A phenylalanine on a surface loop marks the binding site on the glucose-specific EIIA component of the phosphotransferase system (PTS) from Pasteurellaceae. Aliphatic side chains and histidines lie around it, with charged residues farther out.

Target sequence: MSDKNFIMPMSGELLSLEQVPDSNFSQKLLGDGFAVRLSGEVVVSPFSGVVIAAFPTGHAFIIRREDGLEVLIHIGLNSAGKADAFRMQINKYDEVKQGDVLVYVDTNKLSDQQEDLISPIVFANPDIKISLHKLNQAVMVGDDSAVTLD

Starting minibinder, 74 residues: MKTREEIIEELEYEKEQIKSFANENLGISEEKFEEYLGYDPKSLLGKFSDTDAVIIFLLGQNFKDLEELIKELQ

Folding the sequences together gives this model.
């Protein structure tokens, strides 16, 4: 499976999963993927699909693409108690198009610690191949050249 | 400025929202949710779909983090 149209769901510094300081993510126990050290205030769906989970805090979403690919977008690493940092724009079972806003994030309310802004993006599909073309570089939400899925 | 008690109330509300979410979206009773709080992702994968196991684990992690925050404020 190749998806030349995957777009970055958020702006920030593109990181590999092994750079995430949470072993559940870095050991791929929750799936393979990458991360972004969040620097923007908008998070969008990276592809068209259905919202199959929207966590009550607003910090995590699972989107299912029509072919069954599922992505977890987990905003920040210490988001417990930070519900007021998130303004959700969608509900569970909403259909979303690529680039639709999922949530607005007030990063000042979320954390002033750079590690807490690290936001894993992982896939439930064990056979997916992920290529990071802008590792350790700044990426903008909507960038369609930073990450490719096979 | 929020008092210590107001912060604790907000954190307790967040814990209740997590339990409601687990019940309404996954059909998990409060008793079962509390049973799963100690489970790691591998233990949950044997009981649930991959997606549900991830959801349950992350909700449990958040719930436990909220408990710790409240404990630190008390």
């Amino acid at each position: 499976m190749s998806d030349k149209n995957f777009i970055m769901p958020m702006s920030g510094e593109l990181l590999s999963l092994e750079q995430v300081p949470d072993s559940n993510f870095s050991q791929k126990l929750l799936g393979d993927g990458f991360a972004v050290r969040l620097s923007g205030e908008v998070v969008v769906s990276p592809f068209s699909g259905v919202v199959i989970a929207a966590f009550p805090t607003g910090h995590a979403f699972i989107i299912r693409r029509e072919d069954g690919l599922e992505v977890l977008i987990h905003i920040g690493l210490n988001s417990a108690g930070k519900a007021d940092a998130f303004r959700m724009q969608i509900n569970k079972y909403d259909e979303v198009k690529q680039g639709d806003v999922l949530v607005y994030v007030d990063t000042n309310k979320l954390s002033d610690q750079q590690e807490d802004l690290i936001s894993p993006i992982v896939f439930a599909n064990p056979d997916i191949k992920i290529s990071l073309h802008k590792l350790n570089q700044a990426v903008m939400v909507g960038d369609d050249s930073a990450v490719t899925l096979d | 400025m929020k008092t210590r008690e107001e912060i604790i109330e907000e954190l307790e509300y967040e814990k209740e929202q997590i339990k409601s979410f687990a019940n309404e979206n996954l059909g998990i009773s409060e008793e079962k949710f509390e049973e799963y709080l100690g489970y790691d992702p591998k233990s949950l994968l044997g009981k649930f779909s991959d997606t549900d196991a991830v959801i349950i684990f992350l909700l449990g992690q958040n719930f436990k983090d909220l408990e710790e925050l409240i404990k630190e404020l008390q």

All structures and binding outcomes described here were computational predictions, and none was measured.

In the starting design, which was the first reference, helix 4 of the binder lay across the site. Its Ile55, Leu58 and Leu59 met target Phe55, its Phe57 rested against target Asn24 and Leu30, and its Leu66 reached target Ala80. Helices 1 and 3 added further contacts. Each design was made by mutating the reference, the best binder up to that point, and was compared with it.

Glu14→Gln in helix 1, together with Leu66→Ile in helix 4, was expected to reduce affinity. Binder Glu14 had lain against target Gly81 and hydrogen-bonded to its backbone, while Leu66 had touched Ala80. The mutant could not be placed reliably on the target, so its contacts were unknown and neither mutation could be singled out.

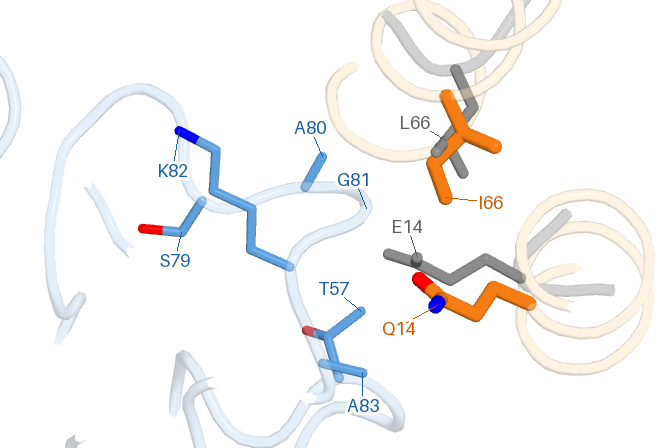
Glu14→Gln and Leu66→Ile near target Thr57 and Ser79 to Ala83, with old side chains in gray, new ones in orange and target residues in blue. Here and below, any dashes link polar atoms that lie close in one sampled model; the text follows the consensus of the predictions, so the two can differ.

Glu14→Ser alone was also expected to reduce affinity, and its binding mode was again uncertain. Serine is shorter than glutamate and glutamine is as long, but both are neutral, so the carboxylate may have mattered for holding the backbone of target Gly81. The starting design remained the reference.

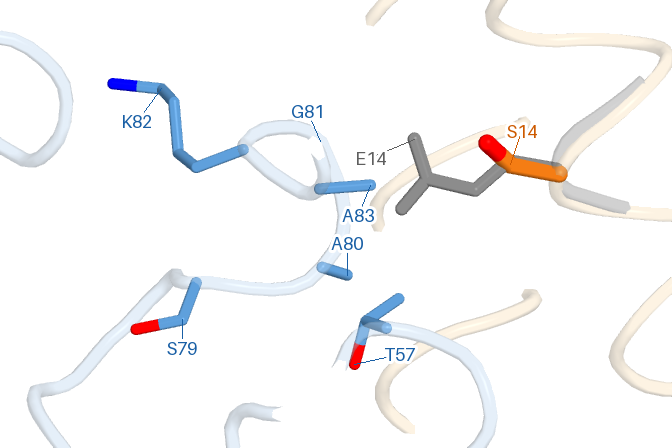
Glu14→Ser beside target Thr57, Ala80, Gly81 and Lys82.

Asn25→Asp, in helix 1, was expected to enhance affinity greatly. The asparagine had hydrogen-bonded to target Lys92, whereas aspartate, nearly identical in shape, formed a salt bridge with it. Pairing the lysine's charge probably drove the gain. Elsewhere, binder Asn62 acquired a hydrogen bond to target Ser79, and binder Leu69 came against Ala80. This design became the reference.

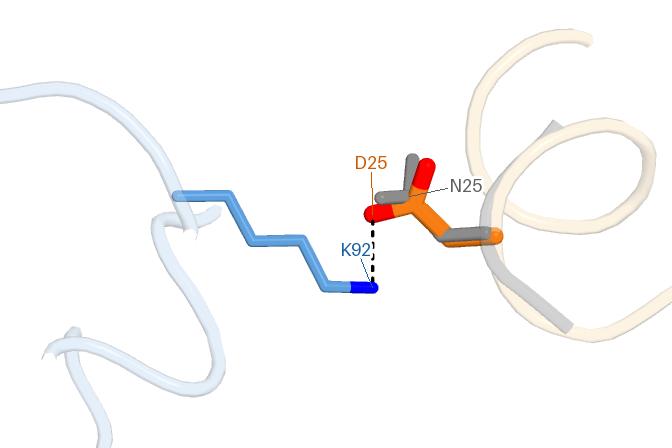
Asn25→Asp beside target Lys92.

With Gly46→Lys in helix 3, affinity was expected to be enhanced further. Neither residue touched the target consistently, although binder Thr51 now nestled against target Glu70. Lysine favors a helix more than glycine does and may have steadied the binder, but the contacts offered no direct explanation. The mutation was carried forward.

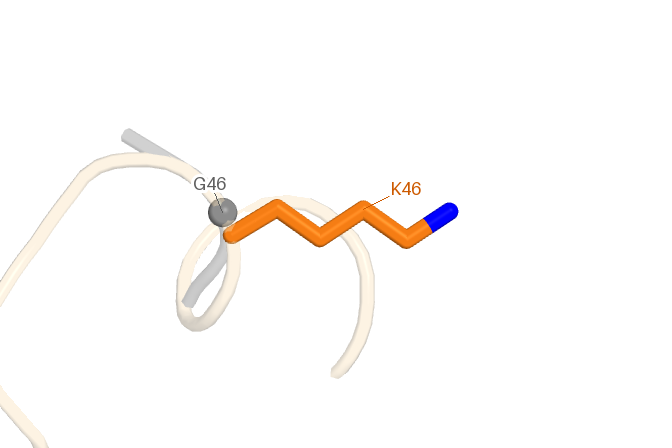
Gly46→Lys, with no target residue near enough to be drawn.

The helix 4 pair Asp65→Glu and Leu66→Val was expected to reduce affinity. Glutamate reached target Ala80, which aspartate had only grazed, and valine kept the leucine's contact there, but binder Asn62 lost its hydrogen bond to Ser79. That loss, or valine's poorer fit to a helix, could have been responsible. The pair was discarded.

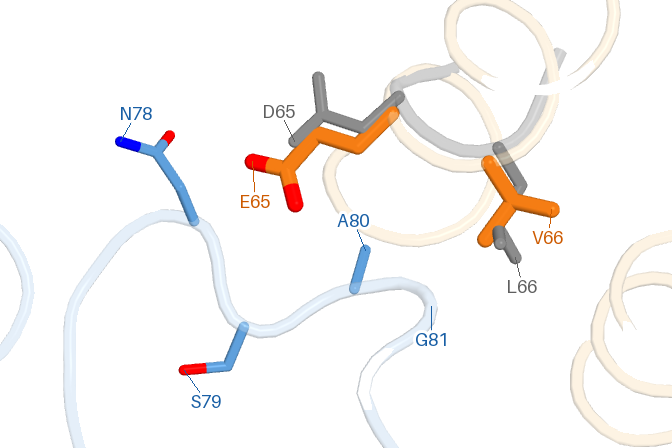
Leu66→Val and Asp65→Glu beside target Asn78, Ser79, Ala80 and Gly81.

Reduced affinity was also expected for Asp25→Glu with Asp65→Ile. The longer acid preserved the salt bridge to target Lys92. Isoleucine settled against target Ala80, while binder Leu69 left it. Keeping the charge pair was thus not enough, although the cost could have come from either mutation.

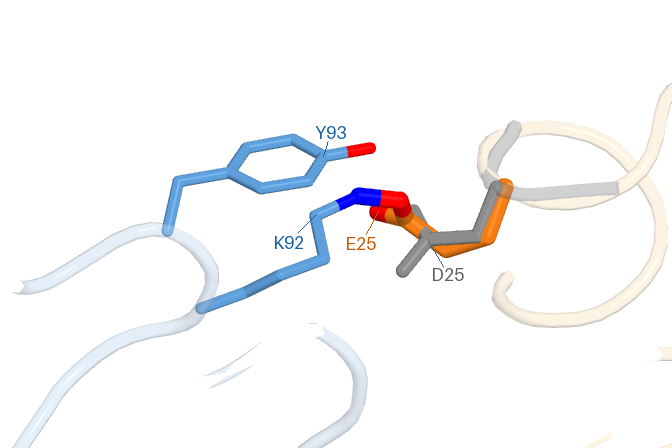
Asp25→Glu beside target Lys92 and Tyr93.

Asn62→Asp, in helix 4, was expected to leave affinity essentially unchanged. The side chain stayed against target Ala80 but switched its hydrogen bond from Ser79 to His59. Binder Glu14 gained a hydrogen bond to target Thr57, and binder Phe21 and Leu58 gained contacts with Phe55 and Leu30, respectively, while binder Leu69 lost Ala80. These exchanges apparently balanced, and the reference kept asparagine.

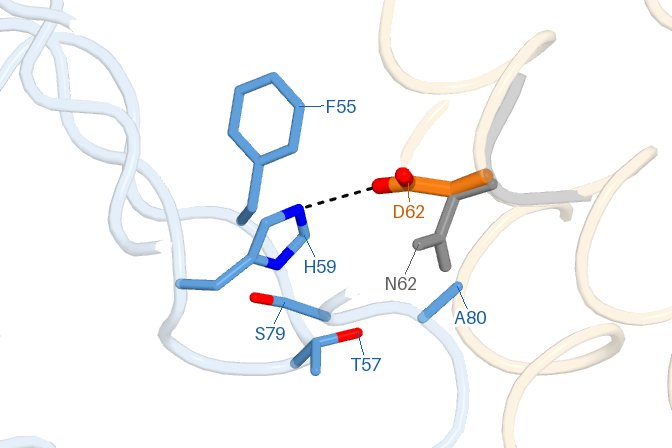
Asn62→Asp among target Phe55, Thr57, His59, Ser79 and Ala80.

Lys42→Glu, in helix 3, was expected to reduce affinity sharply. The lysine had only brushed target Leu29, and glutamate made no lasting contact. Binder Pro41 also lost Leu29, Thr51 no longer lay closely against target Glu70, and Asn62 lost its bond to target Ser79. The charge reversal may have shifted the binder as a whole, since the local contact seemed too slight to account for the effect.

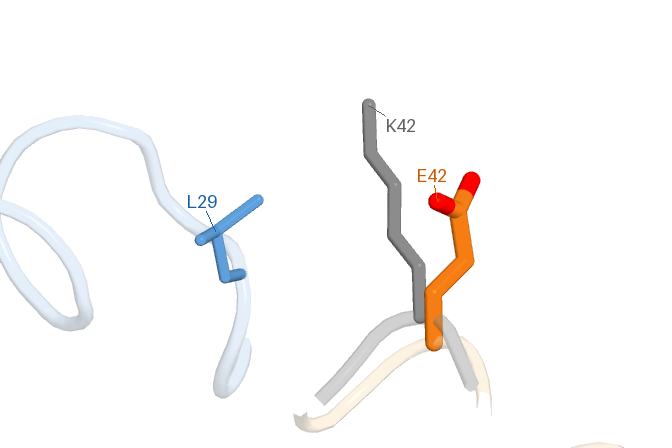
Lys42→Glu near target Leu29.

A large reduction in affinity was expected from Phe57→Thr in helix 4. The aromatic ring had spanned target Asn24 and Leu30, but threonine reached only Leu30. Binder Pro41 and Thr51 also lost their packing against target Leu30 and Glu70, respectively. New contacts from binder Phe21 and Leu58 did not compensate, suggesting that this patch needed a large nonpolar side chain.

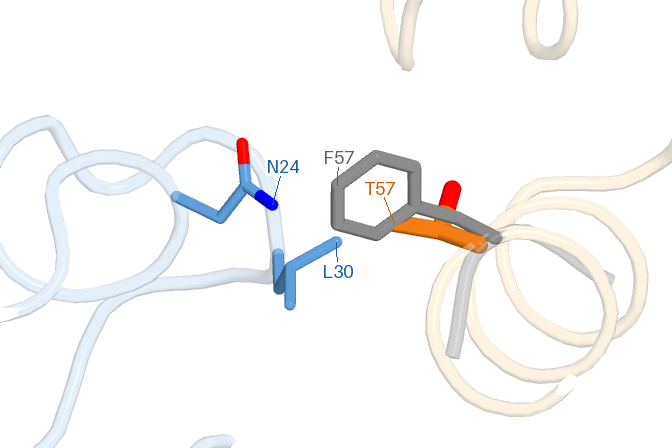
Phe57→Thr beside target Asn24 and Leu30.

Combining Asp25→Trp with Thr51→Asn in helix 4 was expected to reduce affinity greatly. Tryptophan spread over target Ile52, Ala53, Lys92 and Tyr93 but could not form the salt bridge. Asparagine kept the hydrogen bond to target Glu70 without the threonine's close packing. Binder Phe21 gained target Phe55, and binder Asn62 lost Ser79. The missing charge pair was a plausible cause, though the two mutations were not separated.

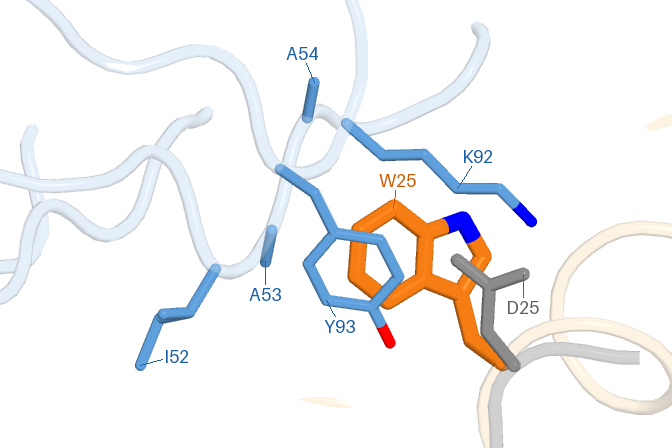
Asp25→Trp beside target Ile52, Ala53, Ala54, Lys92 and Tyr93.

Leu45→Tyr in helix 3 and Asp50→Arg in helix 4 were together expected to enhance affinity. Leucine had made no persistent contact, whereas tyrosine hydrogen-bonded to the backbone of target Leu29. Aspartate had scarcely reached target Ala124, whereas arginine lay against it and hydrogen-bonded to its backbone. Both longer side chains could thus reach main-chain groups on target loops, and either or both may have contributed. This design became the reference.

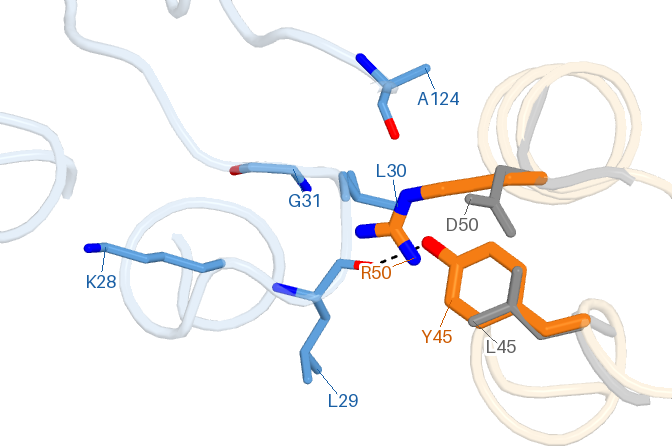
Asp50→Arg and Leu45→Tyr near target Lys28, Leu29, Leu30, Gly31 and Ala124.

On the new reference, Lys42→Glu was expected to have little effect on affinity. Both side chains merely skimmed target Leu29. The contrast with the earlier large loss suggested that binder Tyr45 and Arg50 might have secured this side of the interface. Lysine was retained.

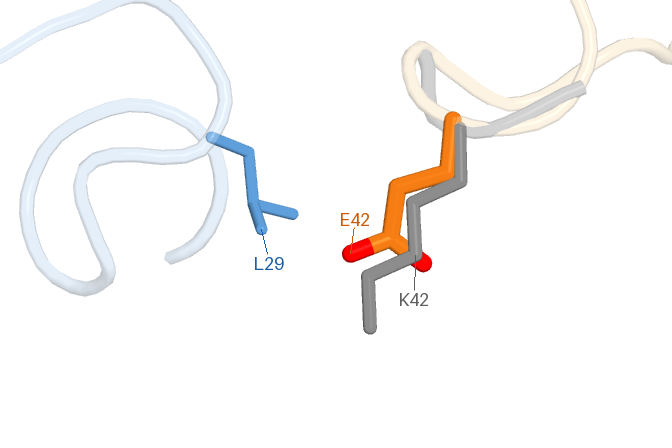
Lys42→Glu and the nearby target Leu29.

Little change in affinity was expected when Asn62→Asp was repeated. Aspartate again hydrogen-bonded to target His59 in place of Ser79 and touched Ala80, while binder Leu69 lost its contact with Ala80. The two polar partners seemed roughly interchangeable.

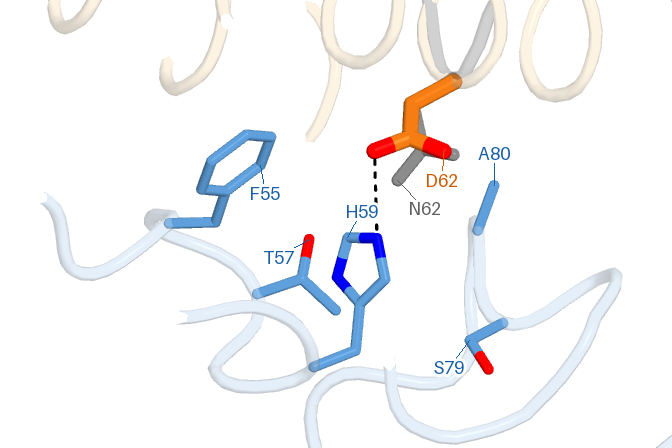
Asn62→Asp near target Phe55, Thr57, His59, Ser79 and Ala80.

Lys42→Glu with Leu69→Lys in helix 4 was expected to preserve affinity. Binder position 42 remained marginal to target Leu29, and the new lysine touched target Ala80 as leucine had, presumably through the nonpolar part of its side chain. Neither mutation was adopted.

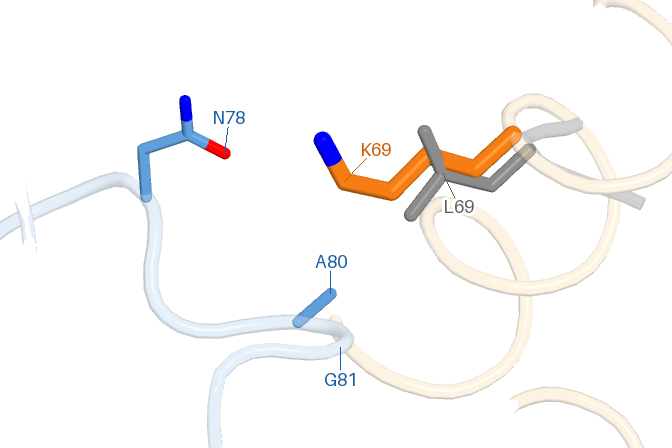
Leu69→Lys beside target Asn78, Ala80 and Gly81.

For Val54→Ile in helix 4, the expected affinity stayed about the same. Valine had made only glancing contact with target Leu30 and Leu72, while isoleucine fitted against Leu30 and Ala124. There was apparently room for the extra carbon but little reward for it.

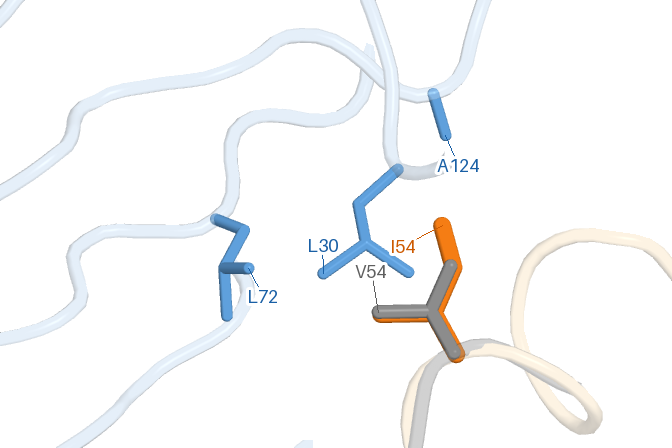
Val54→Ile among target Leu30, Leu72 and Ala124.

Pairing Lys42→Glu with Glu68→Lys in helix 4 was expected neither to enhance nor to reduce affinity appreciably. Binder position 42 still just grazed target Leu29, and neither side chain at position 68 made stable contact with the target, consistent with both positions lying outside the core of the interface.

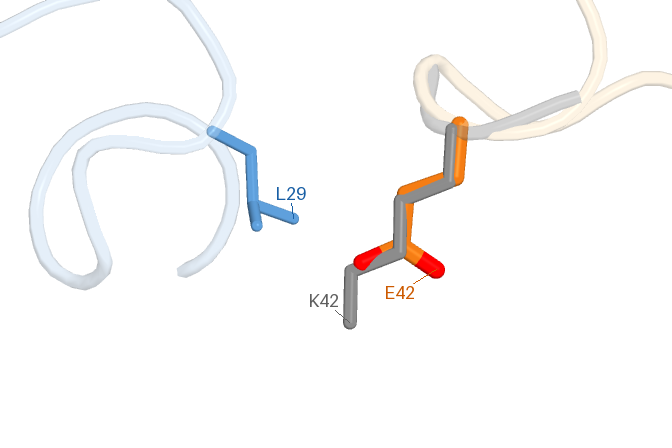
Lys42→Glu shown with target Leu29.

Ser49→Pro, in the loop before helix 4, together with Val54→Ile, was expected to leave affinity much as it was. Neither serine nor proline engaged the target, and isoleucine again lay against target Leu30. Binder Glu14 gained a hydrogen bond to target Thr57 but lost its packing on Gly81. The reference was kept.

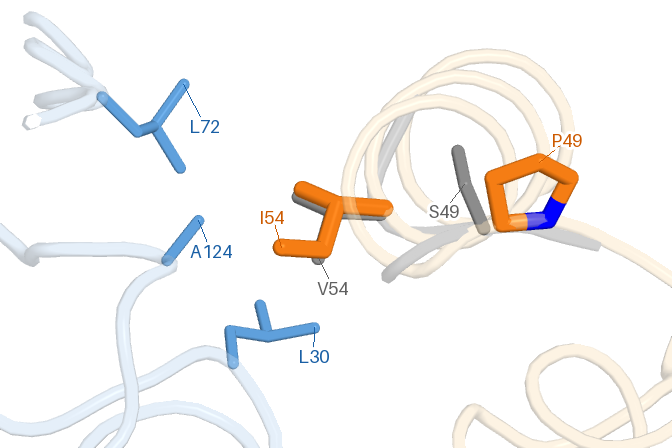
Val54→Ile and Ser49→Pro, with target Leu30, Leu72 and Ala124.

The best design overall carried Asn25→Asp, Leu45→Tyr, Gly46→Lys and Asp50→Arg. Its interface was modelled with confidence, and its predicted affinity was far higher than that of the starting design.

Final sequence: MKTREEIIEELEYEKEQIKSFANEDLGISEEKFEEYLGYDPKSLYKKFSRTDAVIIFLLGQNFKDLEELIKELQ

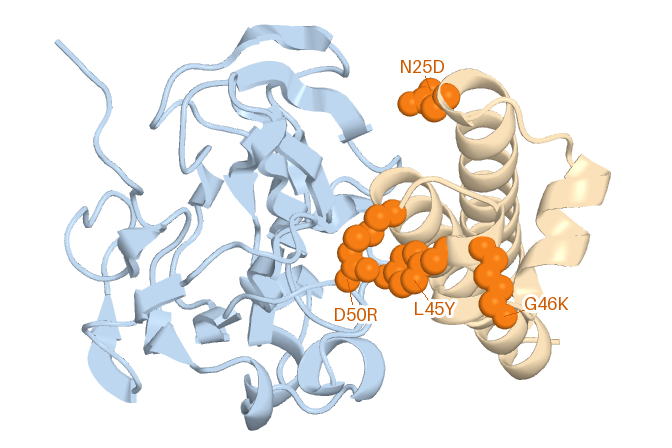
The final complex, with the target in pale blue, the binder in pale orange and side chains that differ from the start as orange spheres.

The predictions favored a nonpolar core bordered by well-placed polar groups. Binder Ile55, Leu58 and Leu59 covered target Phe55, and Phe21 lay on target Ala54 and Pro56, although these positions were never varied. Binder position 57 favored the large phenylalanine over target Asn24 and Leu30. Around this core, the preferred binder residues were aspartate at 25 opposite target Lys92, glutamate at 14 by the Gly81 backbone, and Tyr45 with Arg50, tested only as a pair, reaching the backbones of Leu29 and Ala124. Lysine was preferred to glycine at binder position 46, while Thr51 at target Glu70 and Leu66 at Ala80 were changed only in unfavorable pairs.

Binder position 62 accepted asparagine or aspartate, position 54 accepted valine or isoleucine, and positions 49, 68 and 69 tolerated the substitutions tried. The predictions argued against shrinking binder Phe57, removing the acid at 14 or 25, and placing glutamate at 42 in the absence of Tyr45 and Arg50.